A phenylalanine on a strand near the N-terminus of the serine-protein kinase RsbW, from Cyanophyceae, is the landmark of this site: it offers an antibody both an aromatic ring to lean on and a backbone to hydrogen-bond with. A helix, further strands and a few loops complete the surface.

Here is the target: MSQTIFLQVTTSLSDLVPVLNWFEQLPHTSVPNADWLRCKTALAEVFTNSVRHAHRDMPSETPISLEANLTDSSIEIKVFDFGAGFDLSEKLSKLDEVDVMALGGRGLDLISQMVDVFTYDKTSDGRNCMKIVRYYVPIS

And here is the starting antibody Fv: VH: QVQLVQSGAEVKKPGASVKVSCKASGYTFTSQAMHWVRQAPGQGLEWMGYINPSVGYTKYNEKFRGKATMTSDTSASTAYMELSSLRSDDTAVYYCARDTGPNWALGYWGQGTTVTVSS VL: DIVMTQSPSTLSASVGDRVTITCKASQDIYMFLAWYQQKPGKAPKLLISDASSLQSGVPSRFSGSGSGTEFTLTISSLQPDDFATYFCQQYFKIYLTFGQGTKLEIK

Numbering runs sequentially along each chain. Antibody residues are marked VH or VL, and unmarked residues belong to the target. All the structures and outcomes came from computation, and none was measured in the laboratory.

At the outset, VH S31, VH Q32 and VH P102 gathered around that phenylalanine, F6. CDR-H2 reached from the same strand across to the helix, while VL covered F82, D125 and P63. We will compare each mutant with the parent, meaning the best design up to that point.

We begin in CDR-L1 with VL Y30H, which was predicted to bind better. The tyrosine had only brushed D125 and G126, and the histidine brushed D125 alone. A smaller ring may have fitted this edge more comfortably, but such faint contacts do not really explain the gain. The mutant became the parent.

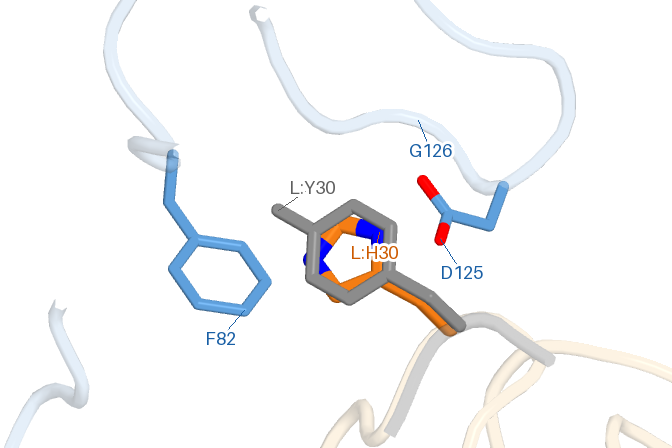
VL Y30H beside target F82, D125 and G126, with the old side chain in gray, the new one in orange and target residues in blue. Dashes in these pictures mark polar contacts in a single prediction; the text counts only contacts that most of the models share.

With VL K93S, in CDR-L3, computed binding went up. Lysine and serine both made only glancing contact with E61 and P63, and serine also grazed Q8. But look next door: VL I94 now rested against E61 and formed a backbone-to-backbone hydrogen bond with it. The shorter side chain probably let the two loops settle together, and it was kept.

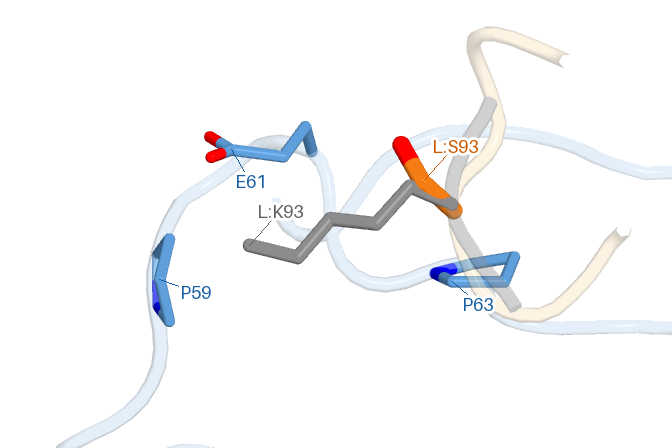
VL K93S with target P59, E61 and P63.

VH V55S, in CDR-H2, made the modelled interaction weaker. Valine had lain against N21 and W22 on the helix, whereas serine reached only W22, and VH S31 lost its contact with I5. A small hydroxyl group was presumably a poor substitute for branched hydrocarbon beside a tryptophan. The parent kept its valine.

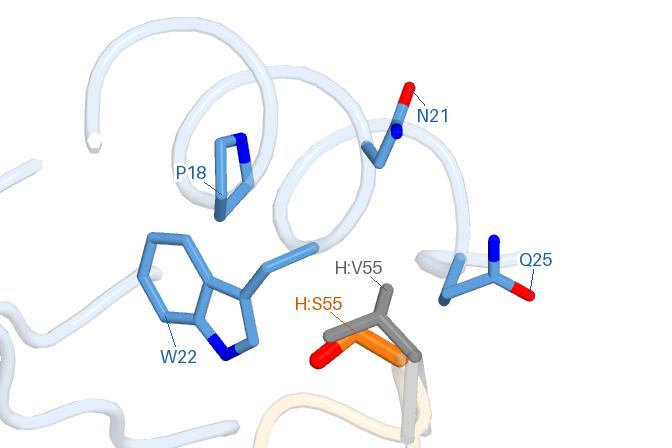
VH V55S facing target P18, N21, W22 and Q25.

Now to CDR-H3, where VH G101I decreased predicted affinity. Glycine had scarcely reached F6, and isoleucine made real contact with the ring. Meanwhile, though, VH Q32 came away from F6 and VH S31 from I5. The added bulk seems to have won its place at the expense of CDR-H1, and the mutant was set aside.

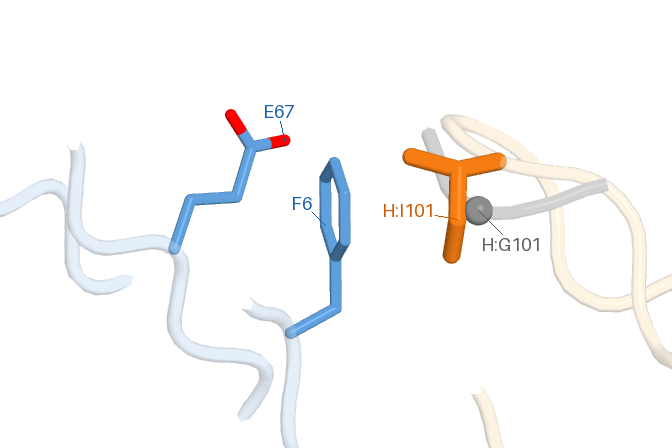
VH G101I near target F6 and E67.

One position along, VH P102L was predicted to bind far worse. In the parent, the proline lightly touched F6, E67 and R127. With leucine, the complex could not be modelled reliably, so we have no new contacts to compare. Proline restricts the backbone, and its main job may have been to hold CDR-H3 in shape. It stayed.

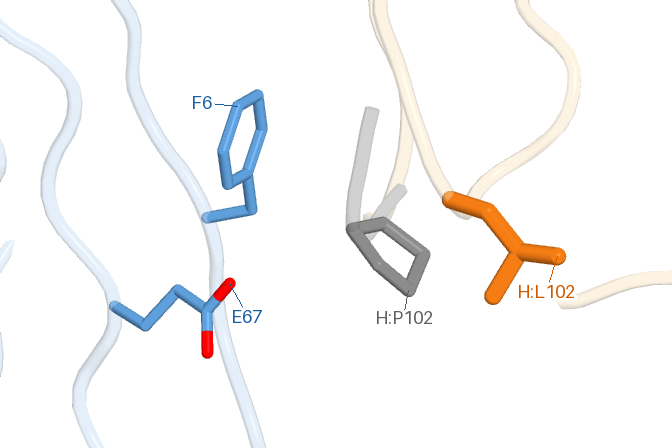
VH P102L with target F6 and E67.

For VH G101L, computed binding went down. Like isoleucine, leucine pressed on F6 where glycine had only grazed it, and the same CDR-H1 contacts with I5 and F6 disappeared. VH V55 picked up Q25 and VH Y57 picked up L7, but that evidently did not compensate. Moving the branch point left the apparent crowding unresolved, and glycine remained.

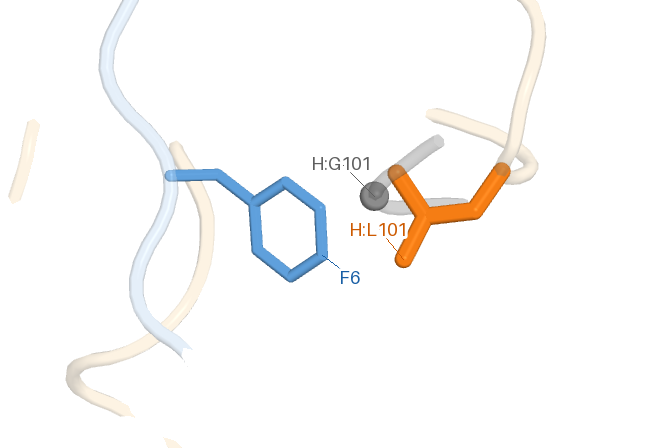
VH G101L next to target F6.

Back at the helix, VH V55I increased predicted affinity. Isoleucine retained valine's contacts with N21 and W22 and extended them to P18 and Q25. Those residues lie along one face of the helix, and one extra carbon probably let the side chain cover that face more fully while staying hydrophobic. This mutation was carried forward.

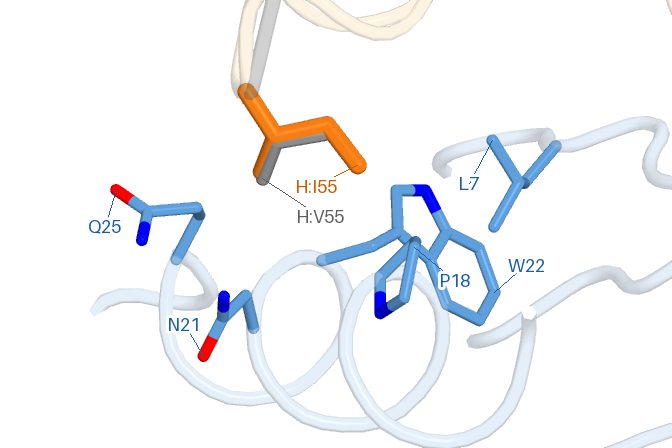
VH V55I among target L7, P18, N21, W22 and Q25.

The modelled interaction became much weaker with VH P102E. In this parent the proline sat against F6, while the glutamate found no lasting contact with the target. A charged, flexible side chain is an unlikely replacement for a small ring lying on an aromatic one. Since hydrophobic leucine had also fared badly, proline's shape and rigidity look like the common explanation. The parent was unchanged.

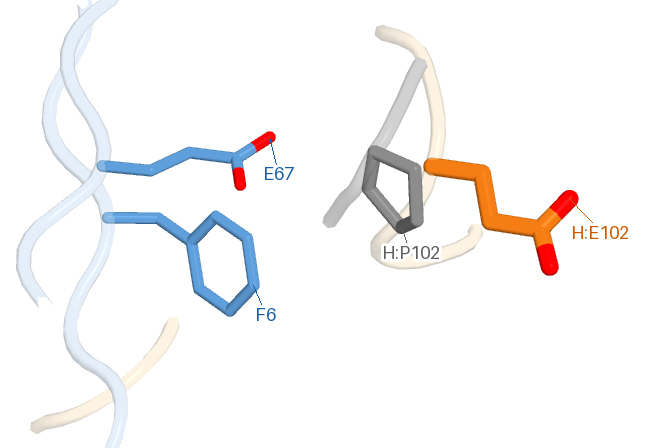
VH P102E near target F6 and E67.

VH S54Y, in CDR-H2, was predicted to bind worse. Serine had only skimmed W22 and Q25. Tyrosine lay against both, reached I5, and hydrogen-bonded to the backbone of Q25 and L26. The contacts do not account for this result, which reminds us that a residue can touch more of the target without improving the design. Serine was retained.

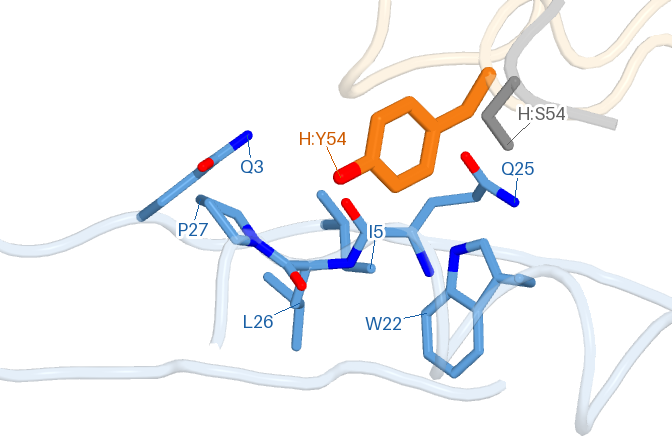
VH S54Y with target Q3, I5, W22, Q25, L26 and P27.

At the neighboring position, VH I55Q sent computed binding sharply down. Glutamine made a hydrogen bond to the backbone of P18 and still met W22, but it gave up isoleucine's packing against P18, N21 and Q25. VH S54 gained contact with Q25, while VH S31 lost I5. Taken with the serine mutant, this suggests that the helix favored a nonpolar partner at VH position 55, even over one that could hydrogen-bond. Isoleucine stayed in place.

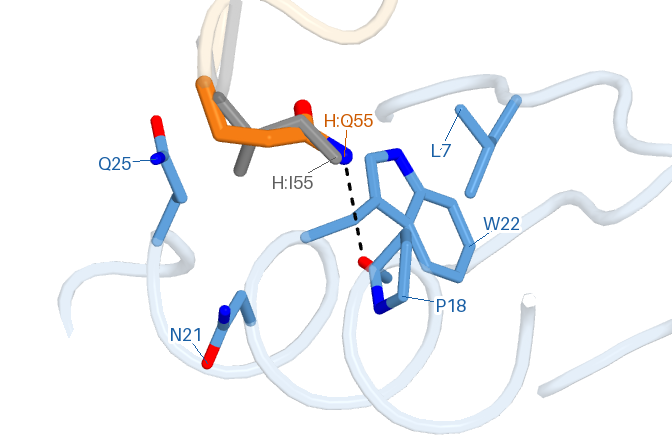
VH I55Q facing target L7, P18, N21, W22 and Q25.

Over in CDR-L1, VL F32M made the modelled interaction stronger. Phenylalanine had contacted F82, D125 and R127. Methionine held on to F82 and D125, and the nearby VL H30 now settled against F82 as well. Exchanging a rigid ring for a flexible hydrophobic chain may have allowed the loop to fit more closely around the target's aromatic ring. This became the new parent.

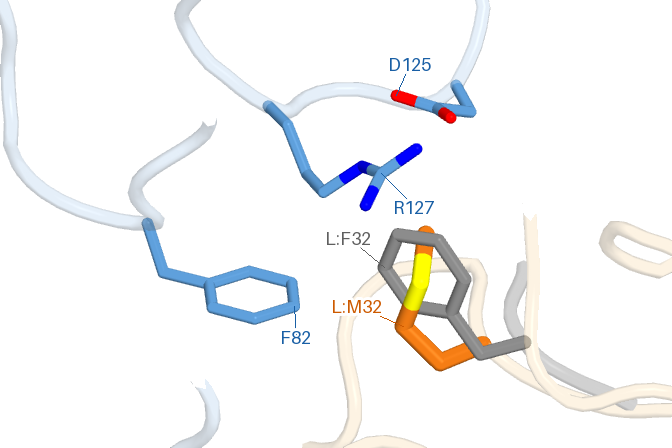
VL F32M beside target F82, D125 and R127.

Predicted affinity increased with VH Q32F, in CDR-H1. Both side chains contacted F6, so what changed was the chemistry: an aromatic ring replaced a polar amide and probably made a better partner for the target's phenylalanine. The gain came even though VH W104 lost its hydrogen bond to Q8. The mutation was kept.

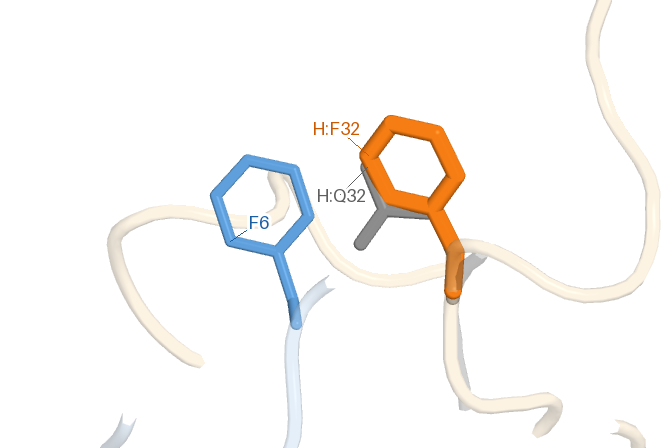
VH Q32F with target F6.

VH G101N, in CDR-H3, was predicted to bind much worse. Asparagine moved onto F6, which glycine had hardly touched, but VH P102 lost its contact with that ring and VL H30 parted from F82. Polar or nonpolar, every replacement tried here gained F6 while another residue lost it. The likely reading is that the loop needed glycine's small size or its backbone freedom, and the parent stood.

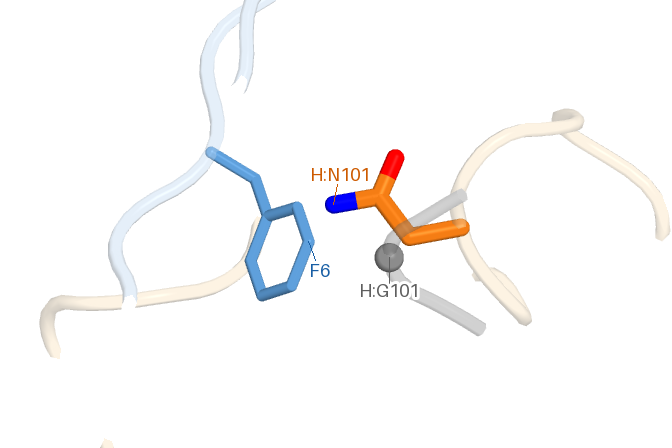
VH G101N next to target F6.

In CDR-L3, VL F92W lowered computed binding. Tryptophan lay against F82 just as phenylalanine had, but VL H30 no longer did, and VL I94 lost contact with Q8. The larger ring may have displaced its neighbors without finding a new partner of its own. The mutation was not kept.

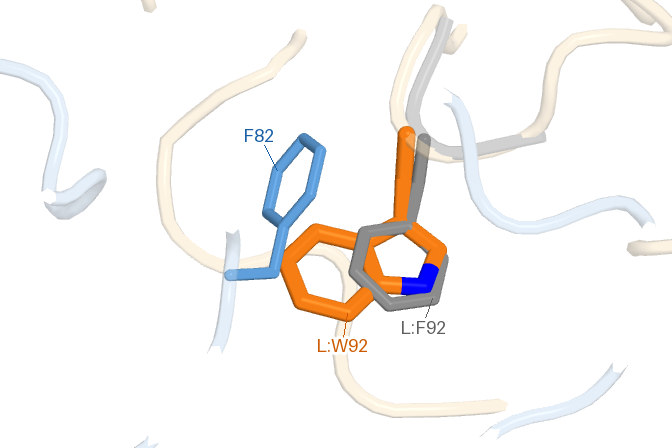
VL F92W beside target F82.

So the best design of the series combined VH Q32F/V55I with VL Y30H/F32M/K93S, and it was predicted to bind far better than the start, with a confidently modelled interface.

Here is its sequence: VH: QVQLVQSGAEVKKPGASVKVSCKASGYTFTSFAMHWVRQAPGQGLEWMGYINPSIGYTKYNEKFRGKATMTSDTSASTAYMELSSLRSDDTAVYYCARDTGPNWALGYWGQGTTVTVSS VL: DIVMTQSPSTLSASVGDRVTITCKASQDIHMMLAWYQQKPGKAPKLLISDASSLQSGVPSRFSGSGSGTEFTLTISSLQPDDFATYFCQQYFSIYLTFGQGTKLEIK

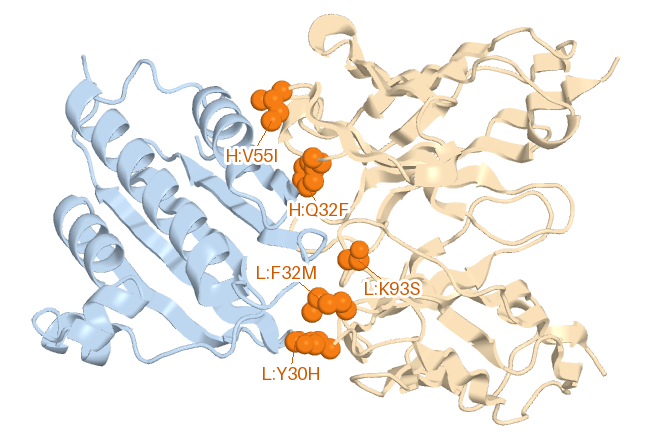
The whole final complex, with the target in pale blue, the antibody in pale orange and the side chains that differ from the start as orange spheres.

What, then, does this target want from a binder? Around F6, the predictions favored an aromatic ring at VH 32, proline at VH 102 and glycine at VH 101. Along the same strand, VH S31 and VH N52 hydrogen-bonded to the backbone of F6, and VH Y50 to that of Q8, although those positions were never varied. On the helix, the preference was for a branched hydrophobic residue at VH 55, with isoleucine the best of those tried. Beside it, the unchanged VH Y57 covered V9 and P18 and hydrogen-bonded to D15.

Around F82, the models favored moderate size: histidine at VL 30, methionine at VL 32 and phenylalanine at VL 92. They also preferred a small serine at VL 93, which went with backbone pairing between VL I94 and E61.

The predictions argue against polar side chains at VH 55, against replacing the glycine and proline of CDR-H3, and against tyrosine at VH 54 or tryptophan at VL 92. Above all, they favor side chains that suit their own patch of the target while leaving their neighbors room to reach F6 and F82.